The target was zinc finger CCCH domain-containing protein 7B-like, from Euteleosteomorpha.

Target sequence (possibly a single domain): MDPARQKRQEEITKALTFIQSSLAYPEPDGYQDFLTKLVCNLLDEGNAFFRDEDWEQAVRQFSEALNVSSYAEAEEIQIPEVLLESLYVNRAAAHHSKGEYERGVKDCDQALTVCKESRRALFRKALCLKELQKYKEAYNCTTDCLLINRLDQQVNELAQELAVHLKLKNRKPYVASKVG

Starting binder: MDNKELLDLYRKLRDVLKEAQSDPDISRDDVVDMLREVLNSASKETRDRFFSILGLDSVSKDEFIEDLADAVF

Here is the predicted structure of the unmutated complex.
């Protein structure tokens, strides 16, 4: 059998096994698995729209995924925090691309409620705050990011840019060792 | 809300399997008929999306029904 055809058949078998298990085990675990798969699908669709630079449709798909998560929570079913973090951060990125920076900050704050040490949320929040000209708040976000990973080059570059706006002398975001 | 029809379809399928598991008088042929009725009662758009999110686009409705019935019996 052709390797590509065999891989496709194995994926179909796995999918059938998944839905059989989900439906035949009527406990919350089966329903939670289905809801989680639905949220993952909506996240993937939102990401596809984001890659196509269709920011409005990306926001709509991420919002639909969060609506499903709210339904799940109302039924005491928890969607994995990693997915919730991704939904909020990715919706914030789409809002940022639309110029909706305050909405981006709100979504980053929701991501931080779910995952307090989210580098992705802190960095995106700093980018949104920079566009709102809230340079001190943005800078504080970058220092929080650097507590997570002091060698984060993107965050260090943003922190240096923000320091110029704040006219900060002798302040150094961590730049551990510049090889050049 | 936008996904209410998908969730309703899931619940109806689950309820058929639950009933079959708890009632020894329900045969495999009964389950096949009940699953077909549930799928037929959903809109084509809802069925197509349900199969799509599960990665079952290439699986026919009848194949899906038989596979689910096999899971119970």

All structures and binding outcomes described here were computed, not measured.

The first candidate, L13→I + A71→S, scored below the starting design. Binder L13 had rested against target L23, whereas isoleucine found no lasting partner. S71 replaced alanine's packing against target Q20 with a hydrogen bond. The binder also shifted, and its Y10 lost contact with target I19 and the backbone of target S22. Either edit could have been responsible, and the starting design remained the current lead.

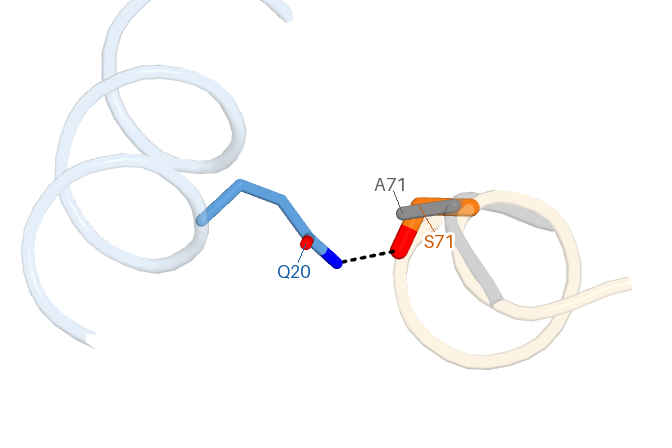
A71→S beside target Q20, with the old binder overlaid on the new pose; close-ups show old side chains in gray, new ones in orange and target residues in blue. The close-ups each come from a single predicted structure, whose polar contacts are dashed; the text follows the consensus of the predictions, so the two can differ.

I53→V, in the binder's third helix, was expected to reduce affinity. Isoleucine had lain against target L38 and N41, and with valine the binder could not be placed with confidence. Valine is one carbon smaller and may have packed less well in this background, though there were no reliable contacts to confirm that.

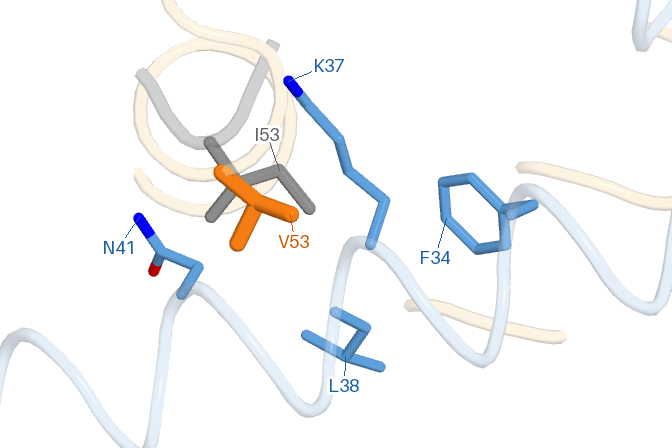
I53→V with target F34, K37, L38 and N41.

D67→W, in the fourth helix, was expected to make a weaker binder. Like aspartate, tryptophan touched target L16 and made a backbone hydrogen bond to target Q20, so the large ring found no new partner. Binder L17 even gained a contact with target A24, leaving the decline unexplained.

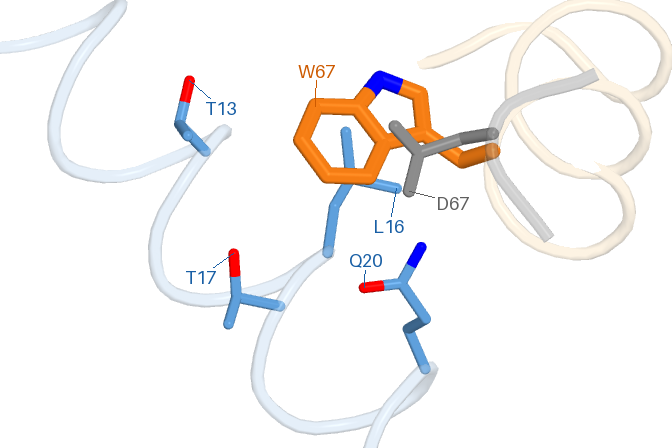
D67→W with target T13, L16, T17 and Q20.

R11→K + A71→S was expected to enhance affinity, and this candidate became the current lead. In the first helix, lysine preserved arginine's salt bridge to target E75 and lay against target Y31 instead of hydrogen bonding to it. Binder Y10 gained a hydrogen bond to that tyrosine's backbone, while S71 stayed against target Q20. Lysine's flexible carbon chain may suit a ring next to an acid, but neither edit was tested alone.

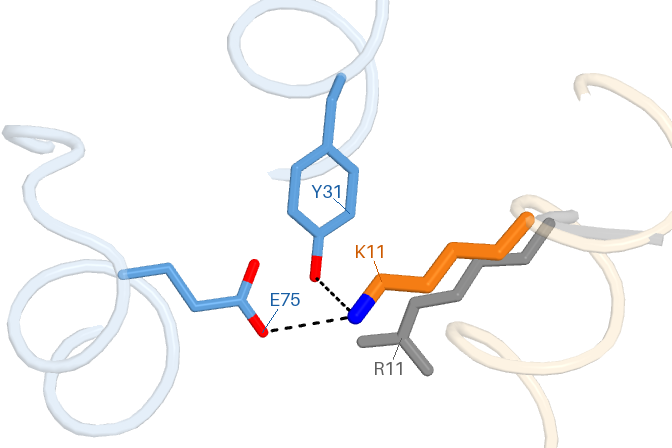
R11→K with target Y31 and E75.

L68→F scored far below the current lead. This fourth-helix leucine had fitted against target Q20 and L23, and phenylalanine left the binder without a dependable bound position. Both residues are hydrophobic, so the likelier difficulty was shape, with a wide, rigid ring replacing a smaller branched chain.

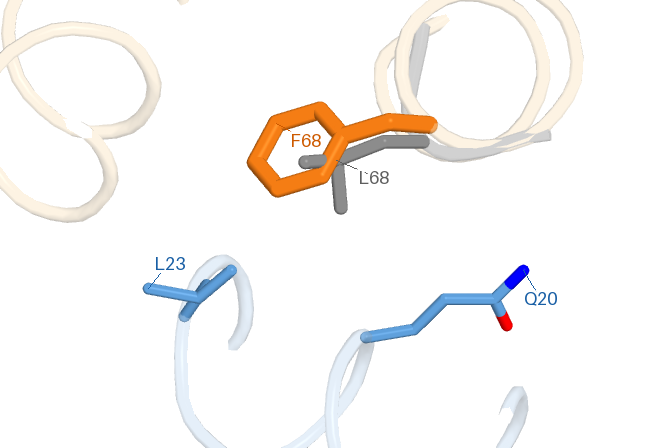
L68→F with target Q20 and L23, the variant overlaid on the earlier design's pose.

S60→A was expected to leave affinity about the same and was not kept. Neither serine nor alanine made a persistent contact from this position in the loop before the fourth helix, which suggested that the hydroxyl mattered little to the interface.

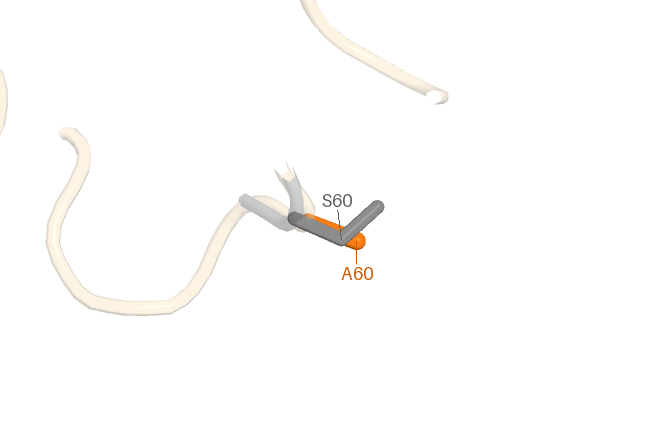
S60→A, with no target residue near enough to be drawn.

L54→W was expected to reduce affinity sharply. From the third helix, leucine had reached a hydrophobic cluster formed by target F18, I19 and F34. The tryptophan candidate gave no convincing complex, perhaps because its double ring was too bulky to sit among those side chains.

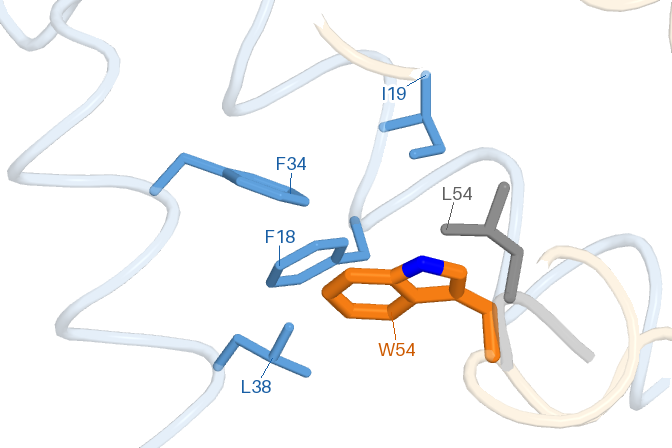
L54→W with target F18, I19, F34 and L38.

L7→G scored above the current lead and was carried forward. The first-helix leucine had contacted target F34 and L35, while glycine only grazed target Y31 and Y71. One turn away, however, binder N3 gained packing against target Y71 and a hydrogen bond to the backbone of target N67, although binder I53 stopped packing against target N41. Glycine usually destabilizes a helix, but removing the side chain may have let this one settle more favorably against the target.

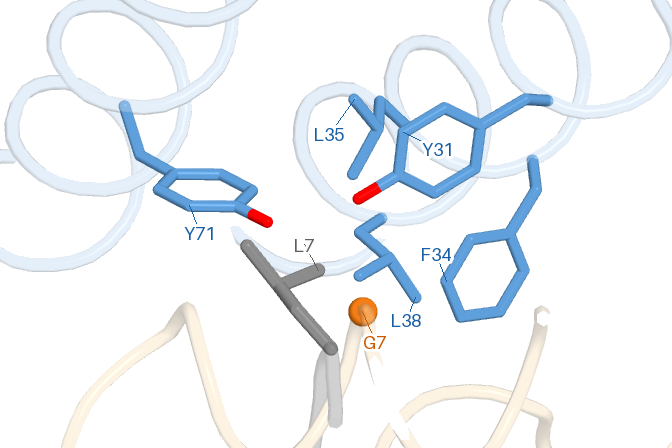
L7→G with target Y31, F34, L35, L38 and Y71.

L13→I, this time alone, was expected to make a much weaker binder. Position 13 again lost target L23. Binder N3 also gave up its new contacts and binder Y10 left target I19, losses that fresh packing by binder K4, L6 and R14 apparently did not offset. Isoleucine branches closer to the backbone than leucine, which may have changed how the first helix sat.

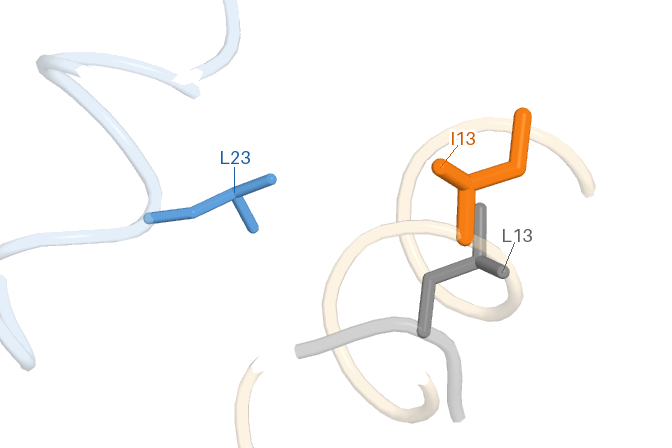
L13→I with target L23.

K4→V + G55→W scored far below the current lead. Both positions had been peripheral, with binder K4 just brushing target Y71 and the loop residue G55 just brushing target A15, yet the candidate had no reliable placement. The loop may have needed glycine's flexibility, or valine may have weakened the first helix; the two effects could not be separated.

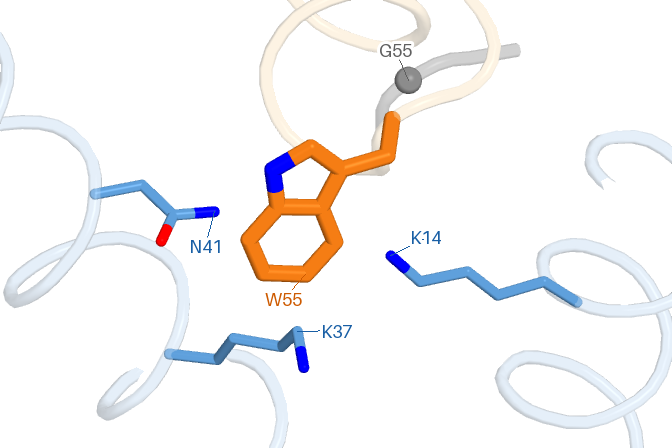
G55→W with target K14, K37 and N41.

N3→Y + Y10→I was expected to reduce affinity greatly. Binder Y10 had nestled among target I19, S22, L23, Y31 and F34, hydrogen bonding to target S22 and G30, while binder N3 had engaged target N67, V68 and Y71. No trustworthy arrangement emerged for the edited binder. Losing the ring and hydroxyl at position 10 was a plausible cause, though added bulk at position 3 could have contributed.

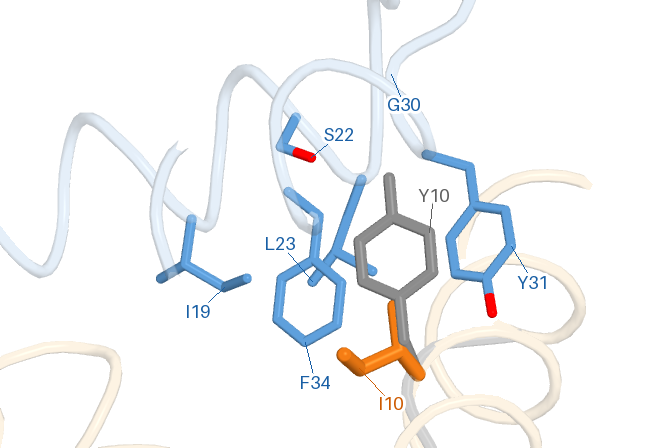
Y10→I with target I19, S22, L23, G30, Y31 and F34, the variant overlaid on the earlier design's pose.

N3→I + I53→V was expected to make a stronger binder, and both edits were kept. I3 exchanged asparagine's hydrogen bond for packing across target N67, V68 and Y71. V53 lay against target F34, K37, L38 and N41, where isoleucine had reached only the latter two. Binder M1 also engaged target L38, L42 and E64, although binder Y10 lost some contacts and binder R49 lost its salt bridge to target E64. Since I53→V alone had scored below the starting design, its effect either depended on the surrounding sequence or was outweighed here.

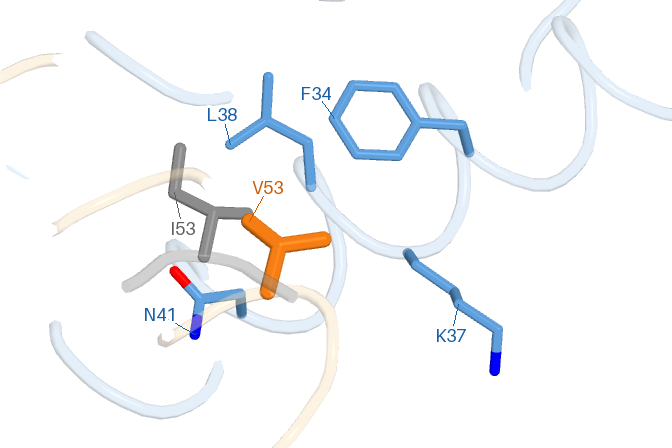
I53→V with target F34, K37, L38 and N41.

I3→H + K11→M scored far below the current lead. Histidine retained target N67, V68 and Y71 as neighbors, but binder M1 lost its hold on target L38, L42 and E64. Methionine at position 11 still touched target Y31 but, being uncharged, could not form the salt bridge to target E75. The missing charge, the loosened N-terminus or both could have accounted for the drop.

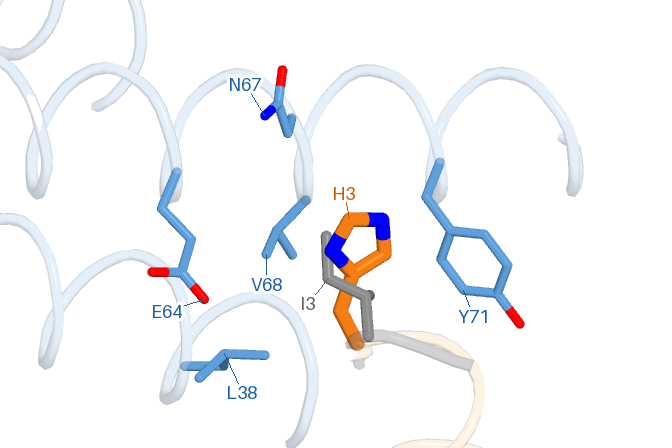
I3→H with target L38, E64, N67, V68 and Y71.

Y10→E + R14→N was expected to make a far weaker binder. Glutamate hydrogen bonded to target S22 and touched target F34, but lacked tyrosine's packing against target L23 and Y31. N14 kept target L23 and lost target P26, and binder K11 parted from target Y31 and E75. New fourth-helix contacts, including a salt bridge from binder E63 to target R8, did not appear to compensate. Placing a carboxylate in a largely hydrophobic site was probably costly, though that edit was not isolated.

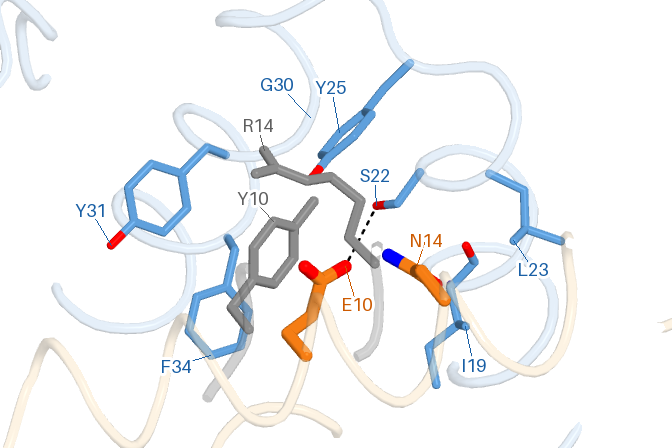
Y10→E + R14→N with target I19, S22, L23, Y25, G30, Y31 and F34.

Y10→N + L68→F scored far below the current lead. Asparagine kept only target F34 of tyrosine's partners, and position 68 moved from target L23 to target L16. The whole binder shifted, again separating its K11 from target Y31 and E75. Asparagine was probably too small to fill the tyrosine site, but L68→F alone had already carried a large predicted penalty.

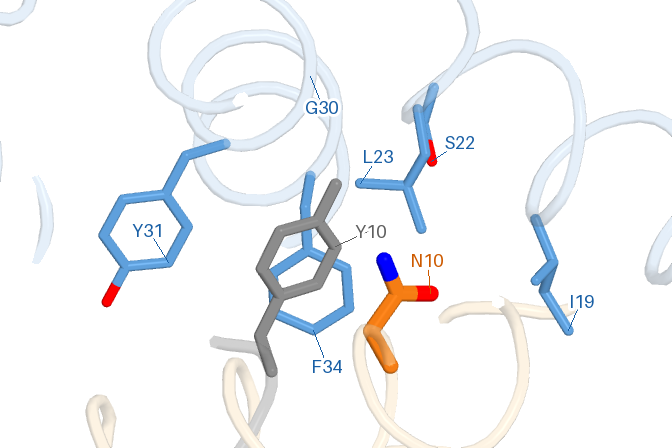
Y10→N with target I19, S22, L23, G30, Y31 and F34.

L6→A + L13→H, both in the first helix, was expected to reduce affinity substantially. Binder L6 had covered target F34 and L38, whereas alanine scarcely reached F34. Histidine, like isoleucine before it, made no lasting contact from position 13, and binder Y10 and R14 also came away from target L23. Thinner hydrophobic packing at both sites was a reasonable explanation, with each edit's share unknown.

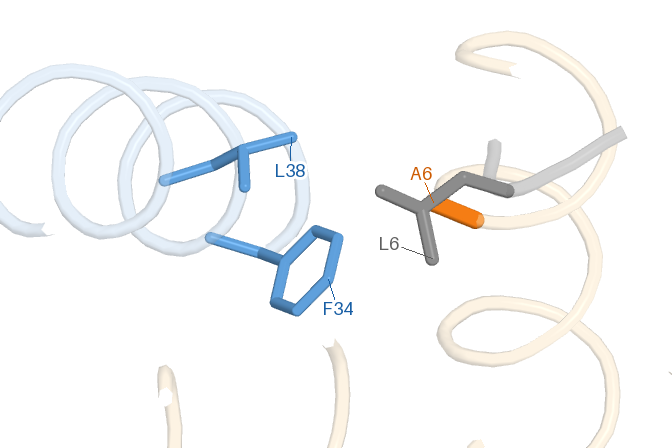
L6→A with target F34 and L38.

D67→Q was expected to enhance affinity, and this candidate became the current lead. Glutamine lay against target I12, where aspartate had touched target L16. Elsewhere, binder R14 gained a salt bridge to target E27 and binder Y10 settled against target G30, while binder Y10 and L13 both left target L23. Removing the charge was unlikely to be the whole reason, since tryptophan had done that too in an earlier background. A slender, flexible side chain may have better suited this rearrangement.

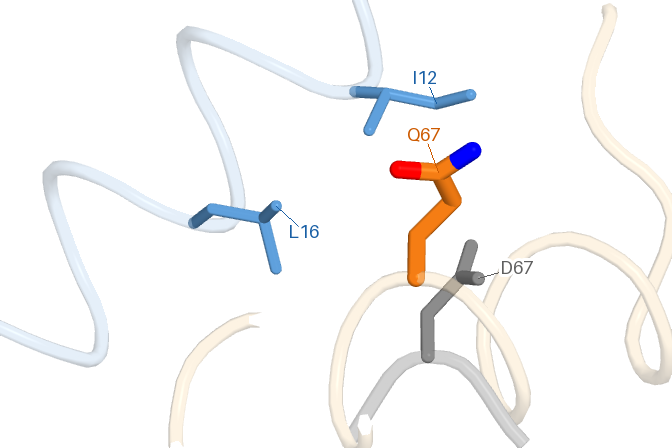
D67→Q with target I12 and L16.

M1→L + L17→E scored below the current lead. At the binder's N-terminus, leucine touched target L42 in place of methionine's partners, target L38 and E64. Glutamate only skimmed target L23 and A24, where leucine had packed against L23. Binder K18 lost that same residue, and the salt bridge from binder R14 to target E27 disappeared. A new acid may have been ill suited to this hydrophobic spot, though the edit at position 1 could also have mattered.

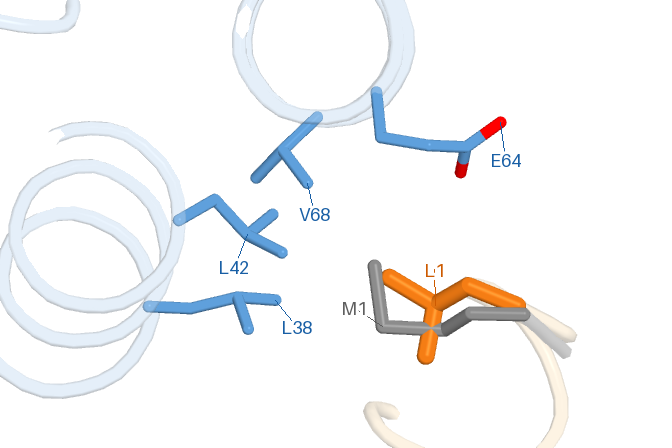
M1→L with target L38, L42, E64 and V68.

The best design overall was the D67→Q candidate, which carried N3→I + L7→G + R11→K + I53→V + D67→Q + A71→S. It was expected to be a far stronger binder than the starting design, and its interface was predicted with confidence.

Final binder: MDIKELGDLYKKLRDVLKEAQSDPDISRDDVVDMLREVLNSASKETRDRFFSVLGLDSVSKDEFIEQLADSVF

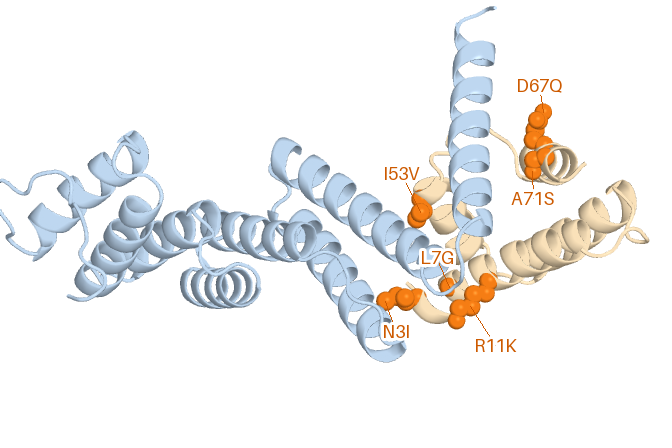
The whole final complex, with the target in pale blue, the binder in pale orange and side chains that differ from the start as orange spheres.

The predictions favored a binder that covered the target's hydrophobic face, around F18, I19, L23, F34 and L38, mostly with medium-sized aliphatic side chains. On the first helix, they favored tyrosine at position 10, with its ring against target Y31 and F34 and a hydrogen bond to the backbone of target G30. Every candidate that replaced it scored far lower, although each carried a second edit. Around it, the preferred design had isoleucine at 3 against target V68 and Y71, leucine at 6 and 17, and glycine at 7. Positive charges at binder positions 11 and 14 paired with target E75 and E27, respectively. Leucine was also preferred at binder position 13, even though it no longer touched the target in the final complex, perhaps because it supported the helix.

Across the rest of the binder, the predictions favored F50, V53 and L54 over the target's hydrophobic cluster, with valine preferred only in the company of other edits. Binder R49 and S52 supplied polar contacts to target N41, and R49 also paired with target E45. The loop residues L56 to V59 lay along target R8, E11, I12 and A15, while binder F64, Q67 and L68 covered target I12, L16 and I19. The predictions argued against the bulky aromatics tried at binder positions 54, 67 and 68, and against isoleucine at 13. On the weaker evidence of paired edits, they also disfavored acids at 10 or 17, loss of the charge at 11, and tryptophan in place of the loop glycine at 55.